User: How can a nanobody grip a surface where nonpolar side chains lie beside charged ones? On the toxin CcdB from Acetobacteraceae, strand residues Val, Ile, Ala and Pro offer a greasy patch, bordered by arginines and an aspartate that need polar partners or water.

The target sequence is MARLDVYPMPGKRRAGYVVDVQAELLSKLATRMVVPLIPASDAPPPISELNPIIEIQDVPHVFLTQALASIPVSELRKPICSIDTHHDSITRALDVLFVGF

The starting nanobody is QVQLVESGGGLVQAGGSLRLSCAASGRTSILFKMGWFRQAQGKEREFVATIDLLFGGTYYTNSVKGRFTISRDDATNTVYLQMNSLKPEDTAIYYCAATREVPLSLKLREEEVDYWGQGTQVTVSS

Predicted starting complex, target first:
């Protein structure tokens, strides 16, 4: 389990994924902070740098930072991929959420 | 492009129970929050309960806490309102509501609602 691993949406049959955005230093906690990835066709219009577009298996998704949530580790099954290549845009999105830029 | 259909209303004696259902159809994948409002005769429509469709968080108006439970069937896009210990003051038309907005707040405000159901009458007699 690594930061920026992508998992199937927990417990639901809704299209999309969740991204683990919690630091690996904190990997022993019972919960993980996650951000939903919603298919662009289902998502509200992205807000500037808050909502970067990330392709998962060639399908565009909105990184929906404002929907950040804490979920139990038991809800995270096998990751399907990593989006570590988007580290800079994800870090910026989280900065916009928490700091304002 | 989304339709909401309520069912389960009716007449019940004080202290009784009812379960309302709201079936969502059409392009339901764009919905992020669903909930219930109610309007008693001569009053403004008021918020009752909401459920977050991403992670399942719920929020209730104070007068129904502990008596009403909102839930969702993940497979069918149907939201339920279980109403227990009903009081005459709960008499109202109950409306299902849904929004495409990202849920930054636990409460659903009337101006944020994108889709309304037709309403179902609940009458609680003493």
């Amino acid at each position: 389990m690594a930061r920026l691993d992508v998992y199937p949406m927990p417990g639901k049959r809704r299209a999309g994924y969740v991204v683990d955005v919690q630091a690996e230093l904190l990997s022993k906690l019972a919960t993980r902070m996650v951000v939903p990835l919603i298919p662009a066709s289902d998502a509200p219009p992205p807000i500037s740098e808050l909502n970067p577009i990330i392709e998962i298996q060639d399908v565009p998704h909105v990184f929906l930072t404002q929907a950040l949530a804490s979920i139990p580790v038991s809800e995270l099954r096998k990751p399907i991929c990593s989006i570590d290549t988007h580290h800079d845009s994800i870090t910026r999105a989280l900065d916009v959420l928490f700091v304002g830029f | 492009q989304v339709q909401l259909v309520e069912s389960g209303g009716g007449l019940v004696q004080a202290g009784g129970s009812l379960r309302l259902s709201c079936a969502a159809s059409g392009r339901t994948s764009i919905l992020f929050k669903m909930g219930w409002f109610r309007q008693a005769q001569g009053k403004e429509r008021e918020f009752v309960a909401t459920i977050d469709l991403l992670f399942g968080g719920t929020y209730y108006t104070n007068s129904v806490k502990g008596r009403f439970t909102i839930s969702r069937d993940d497979a069918t896009n149907t939201v339920y309102l279980q109403m227990n210990s009903l009081k005459p003051e709960d008499t109202a038309i109950y409306y299902c509501a849904a929004t495409r907005e990202v849920p930054l707040s636990l409460k659903l405000r009337e101006e944020e609602v994108d889709y309304w159901g037709q309403g179902t009458q609940v009458t609680v007699s003493s």

Model: It has to cover the nonpolar patch without stranding those charges. All structures and binding outcomes here are computed predictions, not measurements. Numbering runs sequentially along each chain, not by an antibody scheme. Changes are always in the binder, and each mutant is compared with the parent sequence, the best design so far.

User: In CDR1, Ile30 rests against the target's Asp42. What does Ile30→Thr do?

Model: The mutant scores far below the parent sequence, with no reliable binding pose. Threonine could hydrogen-bond to aspartate, but isoleucine's nonpolar bulk may matter more here.

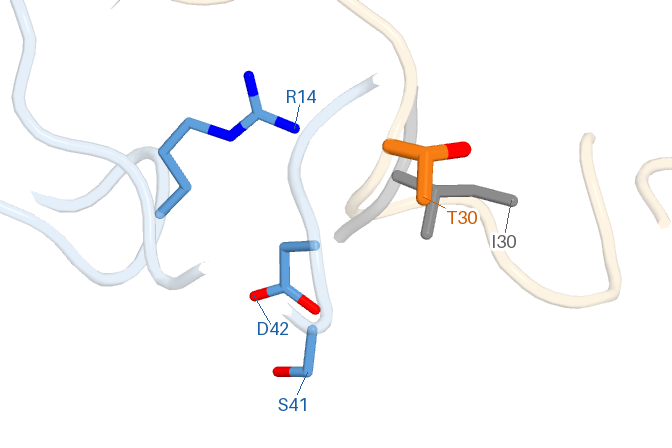
Ile30→Thr near the target's Arg14, Ser41 and Asp42, with the old side chain gray, the new one orange and target residues blue. These views use one predicted model apiece and draw its polar contacts as dashes; the text follows the consensus of the predictions, so the two can differ.

User: Phe55 in CDR2 covers the target's Val18, Val34, Pro36, Ala69 and Ile71. How does Phe55→Ile fare?

Model: It scores far below, and its placement is uncertain. Isoleucine is hydrophobic too, but probably too small to span this patch as a flat ring does.

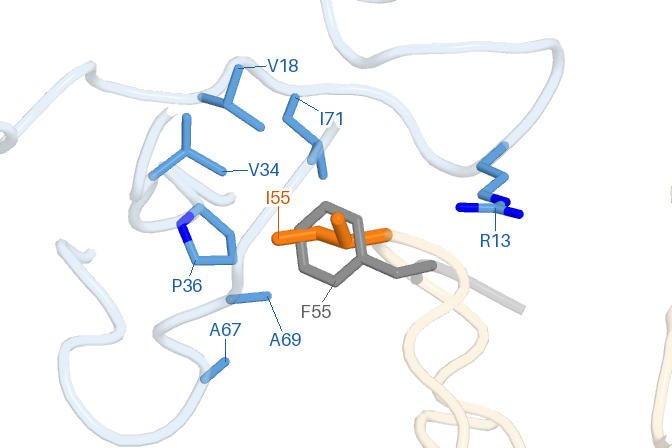
Phe55→Ile among the target's Val18, Val34, Pro36, Ala69 and Ile71.

User: Ser29 hydrogen-bonds to the target's Asp42 and, through backbone, to its Arg14. What about Ser29→Tyr?

Model: The score falls far below the parent's, and no clear pose emerges. Tyrosine keeps a hydroxyl but likely holds it too far out to replace serine's bond.

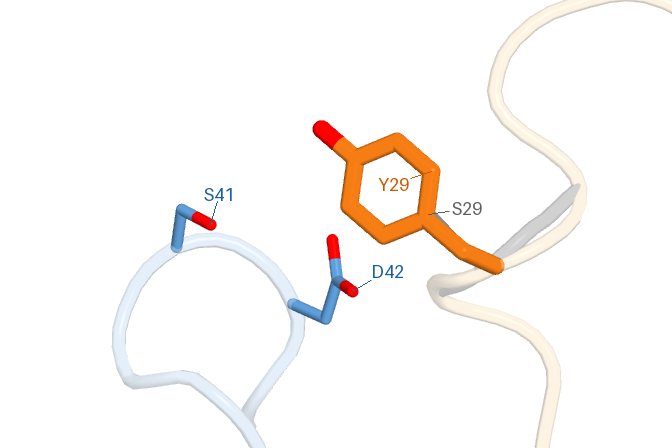
Ser29→Tyr, laid onto the parent's pose, near the target's Ser41 and Asp42.

User: Lys33, Gly57 and Glu101, one in each CDR, make no lasting target contact. What comes of Lys33→Gln + Gly57→Ser + Glu101→Asp?

Model: Together they score far below, without a dependable pose. Contacts do not explain this; altered loop shape is one possibility.

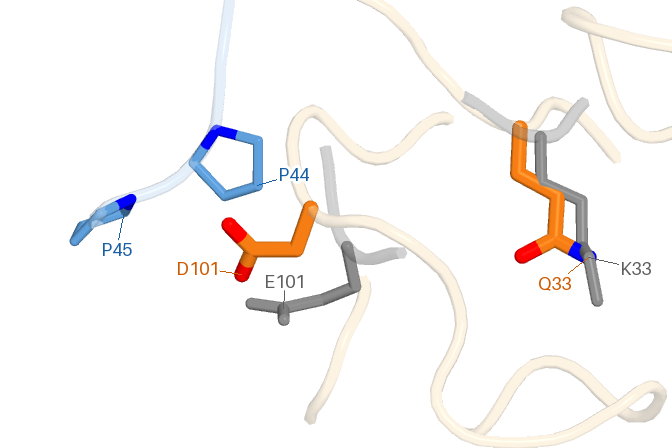
Glu101→Asp and Lys33→Gln, with the target's Pro44 and Pro45.

User: Arg27 hydrogen-bonds to the backbone of the target's Ser41, Leu54 leans on its Arg14, and Arg100 grazes its Pro44. And Arg27→Ala + Leu54→Thr + Arg100→Phe?

Model: This mutant scores far below and is not confidently docked. Alanine cannot supply arginine's bond and threonine offers less nonpolar surface, but no single change can be blamed.

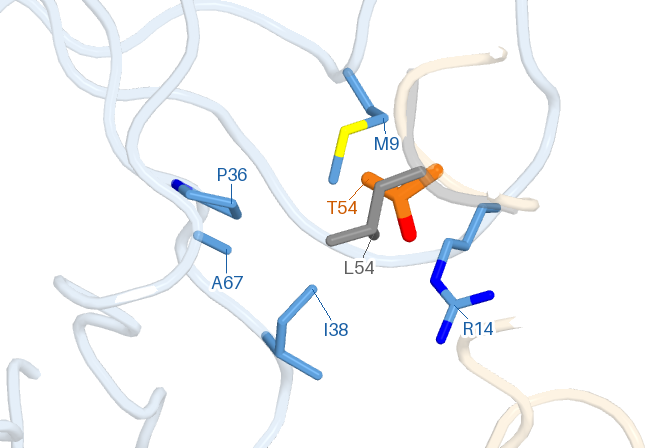
Leu54→Thr, laid onto the parent's pose, near the target's Met9, Arg14 and Pro36.

User: Phe55 sits on the target's nonpolar strand patch. What happens with Phe55→Trp?

Model: It scores above the parent sequence and takes its place. Trp55 covers the target's Val18, Pro36, Ala69 and Ile71, though not Val34, and hydrogen-bonds to the Ala67 backbone. Indole probably suits the site by combining a broad face with an NH donor.

Elsewhere, the binder's Leu54 shifts from the target's Arg14 to Met9. Framework Asp74 forms a salt bridge with the target's Arg13, although the binder's Arg72 also brings a like charge close.

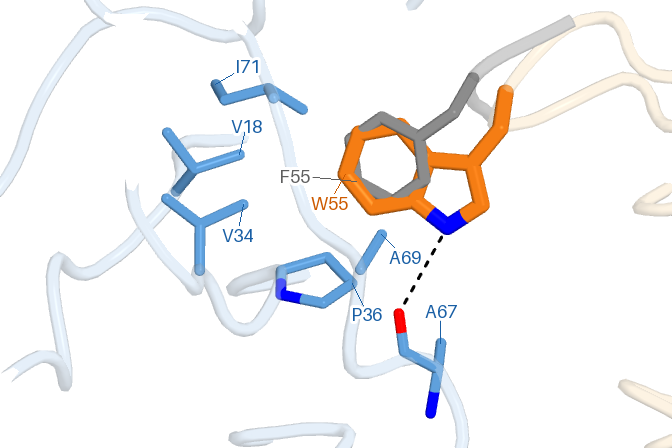
Phe55→Trp beside the target's Val18, Pro36, Ala67, Ala69 and Ile71.

User: Leu54 now lies against the target's Met9 and Pro36. How does Leu54→Tyr compare?

Model: It scores far below, with no settled pose. A long, rigid ring may not fit the space next to the binder's Trp55.

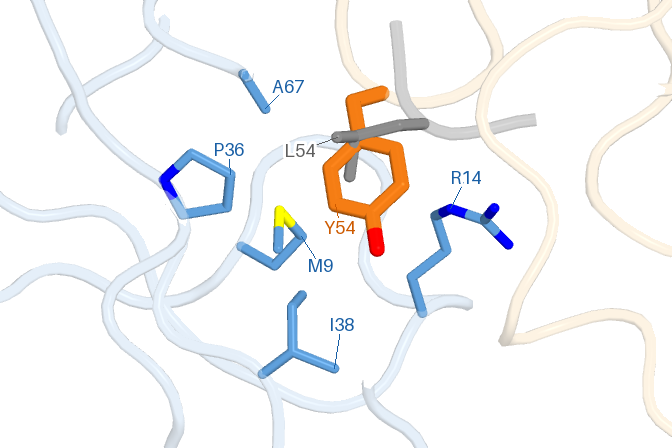
Leu54→Tyr near the target's Met9, Arg14 and Pro36.

User: Arg27 still bonds to the backbone of the target's Ser41. What does Arg27→Met give?

Model: A score far below the parent's, and an uncertain pose. Methionine keeps much of the length but neither charge nor hydrogen-bond donors, suggesting that arginine's polar tip matters.

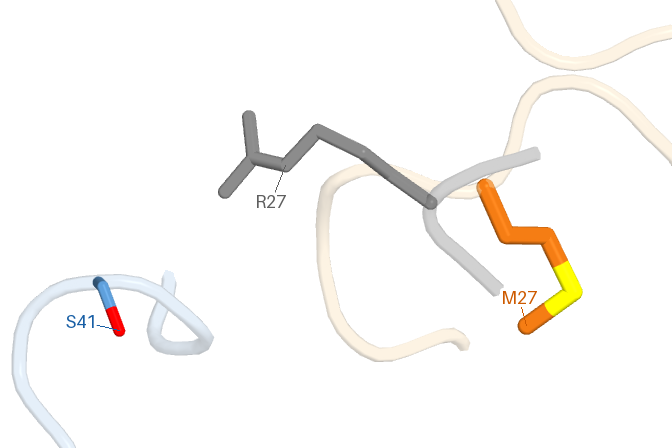
Arg27→Met beside the target's Ser41.

User: Leu31 makes a backbone hydrogen bond with the target's Arg14, Leu53 brushes that residue, and Phe32 contacts the target's Arg14, Ile38 and Pro44. What about Leu31→Pro + Phe32→Tyr + Leu53→Lys?

Model: The combination scores far below and lacks a trustworthy pose. Proline restricts the backbone, tyrosine adds a hydroxyl, and lysine puts positive charge near an arginine. Any of these could be responsible.

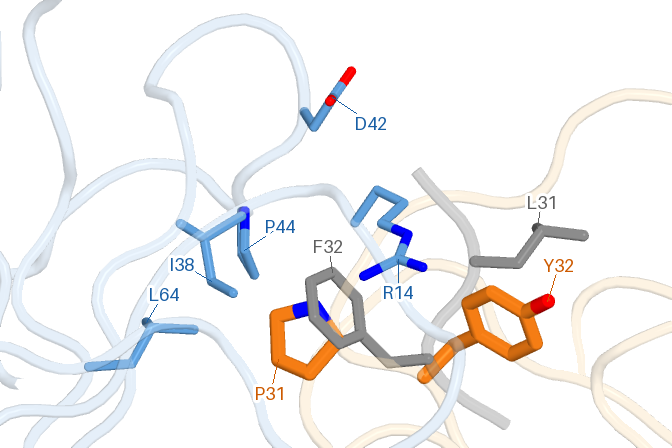
Phe32→Tyr and Leu31→Pro near the target's Arg14, Ile38 and Pro44.

User: And Phe32→Gln alone, replacing the ring that meets the target's Arg14, Ile38 and Pro44?

Model: That scores far below, with no convincing placement. A flexible amide is probably a poor substitute for a ring against these largely nonpolar surfaces.

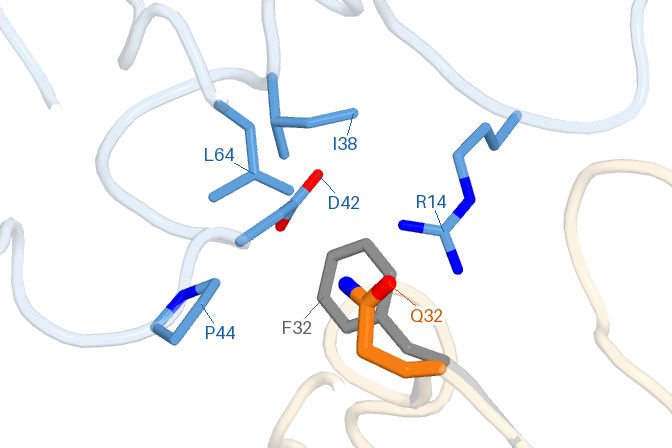
Phe32→Gln, laid onto the parent's pose, near the target's Arg14, Ile38 and Pro44.

User: Ser29, Phe32 and Leu53 all meet the target's Arg14, and Ser29 also bonds to its Asp42. How does Ser29→Trp + Phe32→Trp + Leu53→Glu do?

Model: Far below the parent sequence is where it scores, and the pose is unresolved. Two indoles may crowd CDR1, but their effects cannot be separated from the glutamate's.

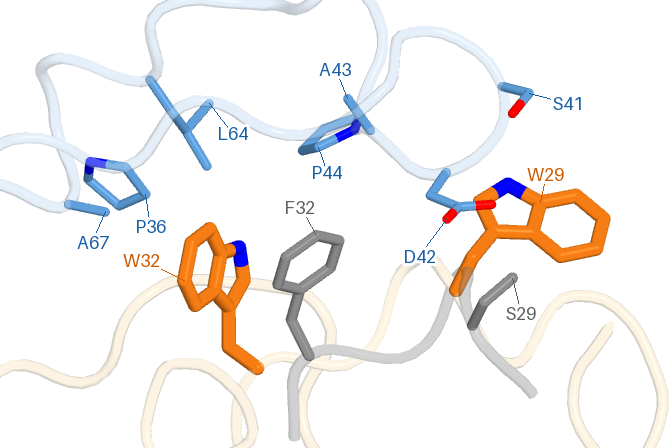
Phe32→Trp and Ser29→Trp near the target's Ser41, Asp42, Pro44 and Leu64.

User: Leu54 touches the target's Met9 and Pro36. In CDR3, Val102 touches the target's Ala67, while Glu101 has no stable partner. What of Leu54→Ile + Glu101→Asn + Val102→Trp?

Model: This mutant scores above, becoming the parent sequence. Ile54 keeps the contact with the target's Pro36 and makes a backbone hydrogen bond with its Arg13. Asn101 skims the target's Pro44 and Pro45, and Trp102 lies across its Gln66 and Ala67. The binder's Leu53 gains a backbone bond with the target's Arg14, while Ile30 leaves the target's Asp42. Wider coverage by tryptophan may help, but the credit belongs to the set.

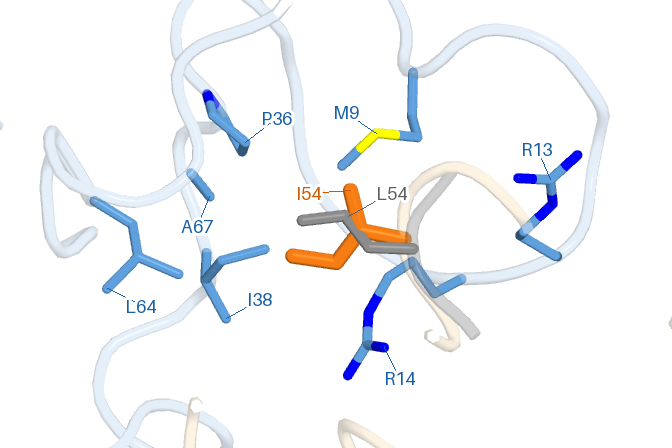
Leu54→Ile near the target's Met9, Arg13, Arg14 and Pro36.

User: Gly56 lightly touches the target's Arg13, Asn101 skims its Pro44 and Pro45, and Trp102 covers its Gln66 and Ala67. What follows from Gly56→Ser + Asn101→Leu + Trp102→Phe?

Model: The score drops far below the parent's, with no firm pose. Losing glycine's flexibility, asparagine's polarity or tryptophan's breadth could each contribute.

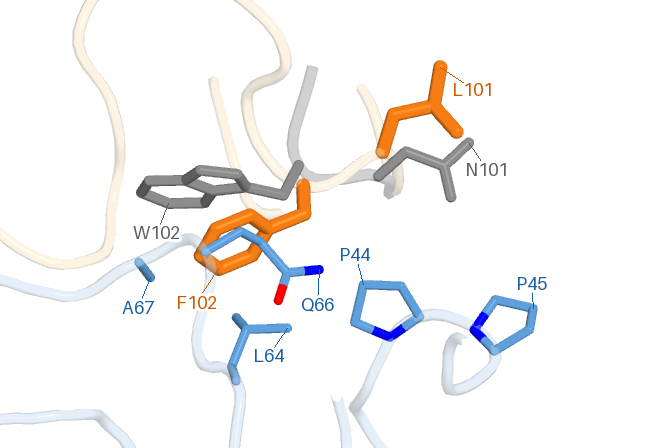
Trp102→Phe and Asn101→Leu, laid onto the parent's pose, near the target's Pro44, Pro45, Gln66 and Ala67.

User: Arg100 only grazes the target's Pro44. What does Arg100→Thr do?

Model: It scores far below, and docking is unreliable. So slight a contact does not explain that; the arginine may support CDR3's shape.

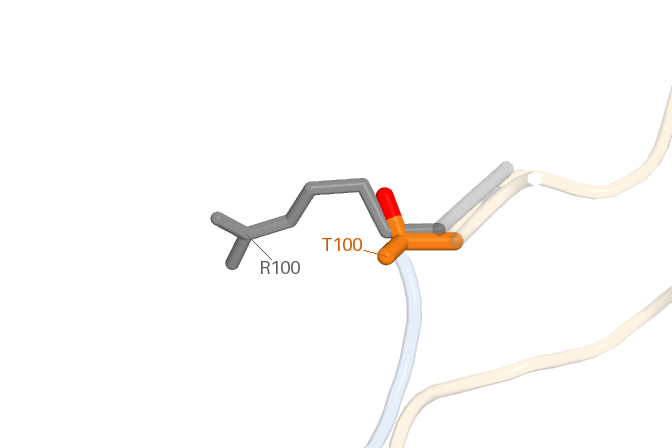
Arg100→Thr, with no target residue close enough to be drawn.

User: Leu53 has a backbone hydrogen bond with the target's Arg14. How about Leu53→Arg?

Model: The mutant scores far below, with no credible pose. Repulsion from the target's arginine is plausible. However, both lysine and glutamate here belong to low-scoring combinations, so losing leucine's nonpolar packing may also matter.

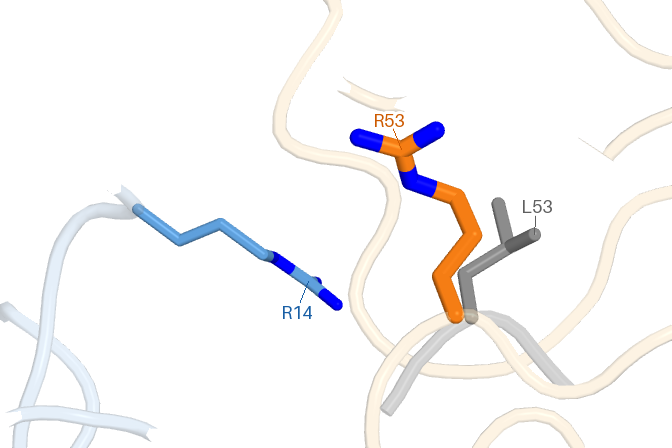
Leu53→Arg beside the target's Arg14.

User: Leu104 in CDR3 touches the target's Gln66 in the starting design but now has no consistent contact. And Leu104→Gly?

Model: It scores above the parent sequence and is carried forward. Gly104 has no consistent contact either, so the interface offers no direct explanation. Glycine may let the loop settle more comfortably.

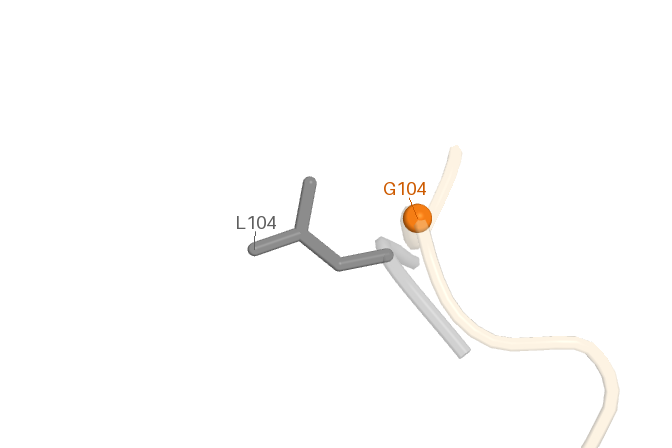
Leu104→Gly, with no target residue near enough to be drawn.

User: Phe32 now contacts the target's Arg14, Ile38, Asp42, Ala43 and Pro44. What happens with Phe32→Ser?

Model: It scores far below and has no well-defined pose. Serine probably leaves this space unfilled, which, like the glutamine result, points to a need for nonpolar bulk.

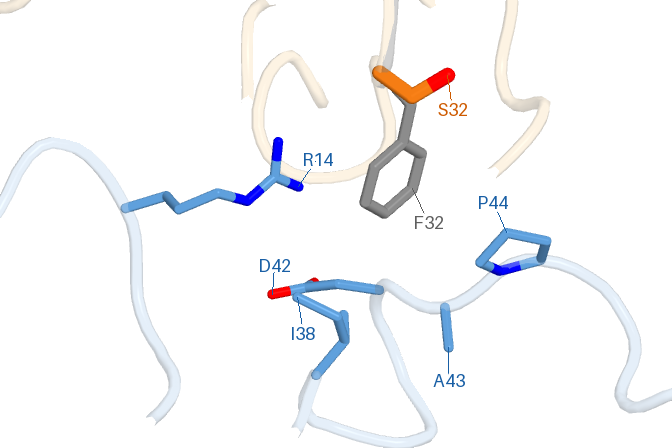
Phe32→Ser, laid onto the parent's pose, near the target's Arg14, Ile38, Asp42, Ala43 and Pro44.

User: Arg100 still just brushes the target's Pro44. How does Arg100→Thr fare with Gly104 present?

Model: Again it scores far below, though this time a pose is predicted. Thr100 also brushes the target's Pro44. The binder's Ile30 regains the target's Asp42 as Phe32 loses it, and Leu53 loses its backbone bond with the target's Arg14. These shifts suggest that Arg100 helps position the other loops.

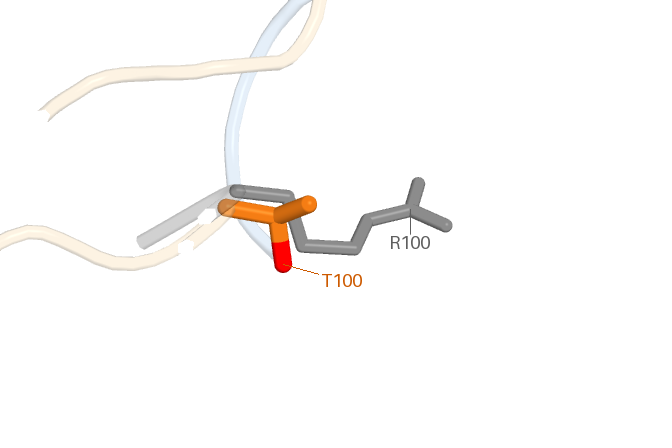
Arg100→Thr in the Gly104 parent, with no target residue close enough to be drawn.

User: Arg27 bonds to the target's Ser41 backbone and now forms a salt bridge with its Asp42. Ser29 bonds to the target's Arg14 and Asp42, and Ile54 rests on its Pro36. What about Arg27→Ser + Ser29→His + Ile54→Thr?

Model: The three score far below, leaving the pose in doubt. The salt bridge cannot form, position 29 grows bulkier and position 54 more polar; their separate costs are unknown.

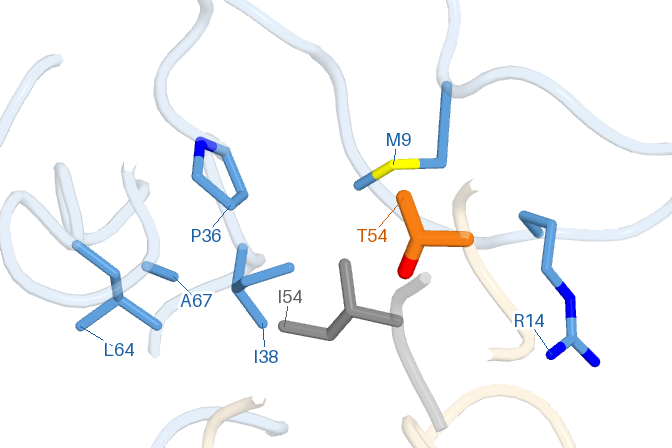
Ile54→Thr near the target's Met9, Arg14, Pro36 and Ile38.

User: Which design is best overall?

Model: The one carrying Leu54→Ile + Phe55→Trp + Glu101→Asn + Val102→Trp + Leu104→Gly. It scores far above the starting design, although its predicted interface is only moderately confident.

Its sequence is QVQLVESGGGLVQAGGSLRLSCAASGRTSILFKMGWFRQAQGKEREFVATIDLIWGGTYYTNSVKGRFTISRDDATNTVYLQMNSLKPEDTAIYYCAATRNWPGSLKLREEEVDYWGQGTQVTVSS

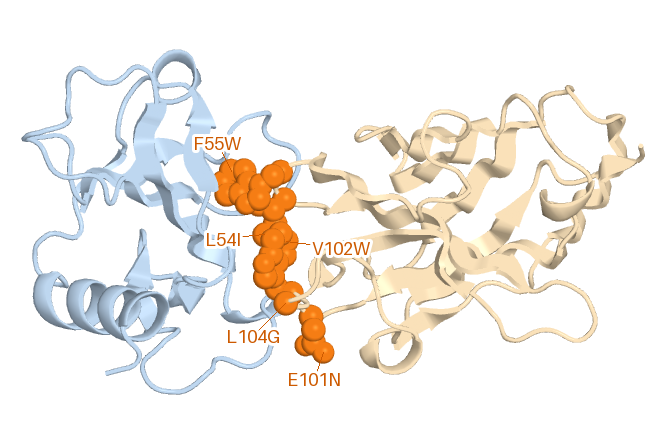
The whole final complex, with the target pale blue, the binder pale orange and side chains that differ from the start as orange spheres.

User: What does this target want from a binder?

Model: The predictions favor two aromatic anchors. Trp55 covers the target's Val18, Val34, Pro36, Ala69 and Ile71 in the final model while bonding to its Ala67 backbone. Phe32 fills the space between the target's Arg14, Ile38 and Pro44. Supporting them are an aliphatic residue at 54 and Trp102 over the target's Gln66 and Ala67, though neither Ile54 nor Trp102 is tested alone.

At the polar rim, they favor Arg27 and a small Ser29 facing the target's Ser41 and Asp42, with backbone hydrogen bonds from binder positions 29, 31 and 53 to its Arg14. Ile30, Arg100 and Gly104 are preferred despite little final contact.

They argue against shrinking either anchor, putting large rings at 29 or 54, placing arginine at 53, or removing the arginines at 27 and 100.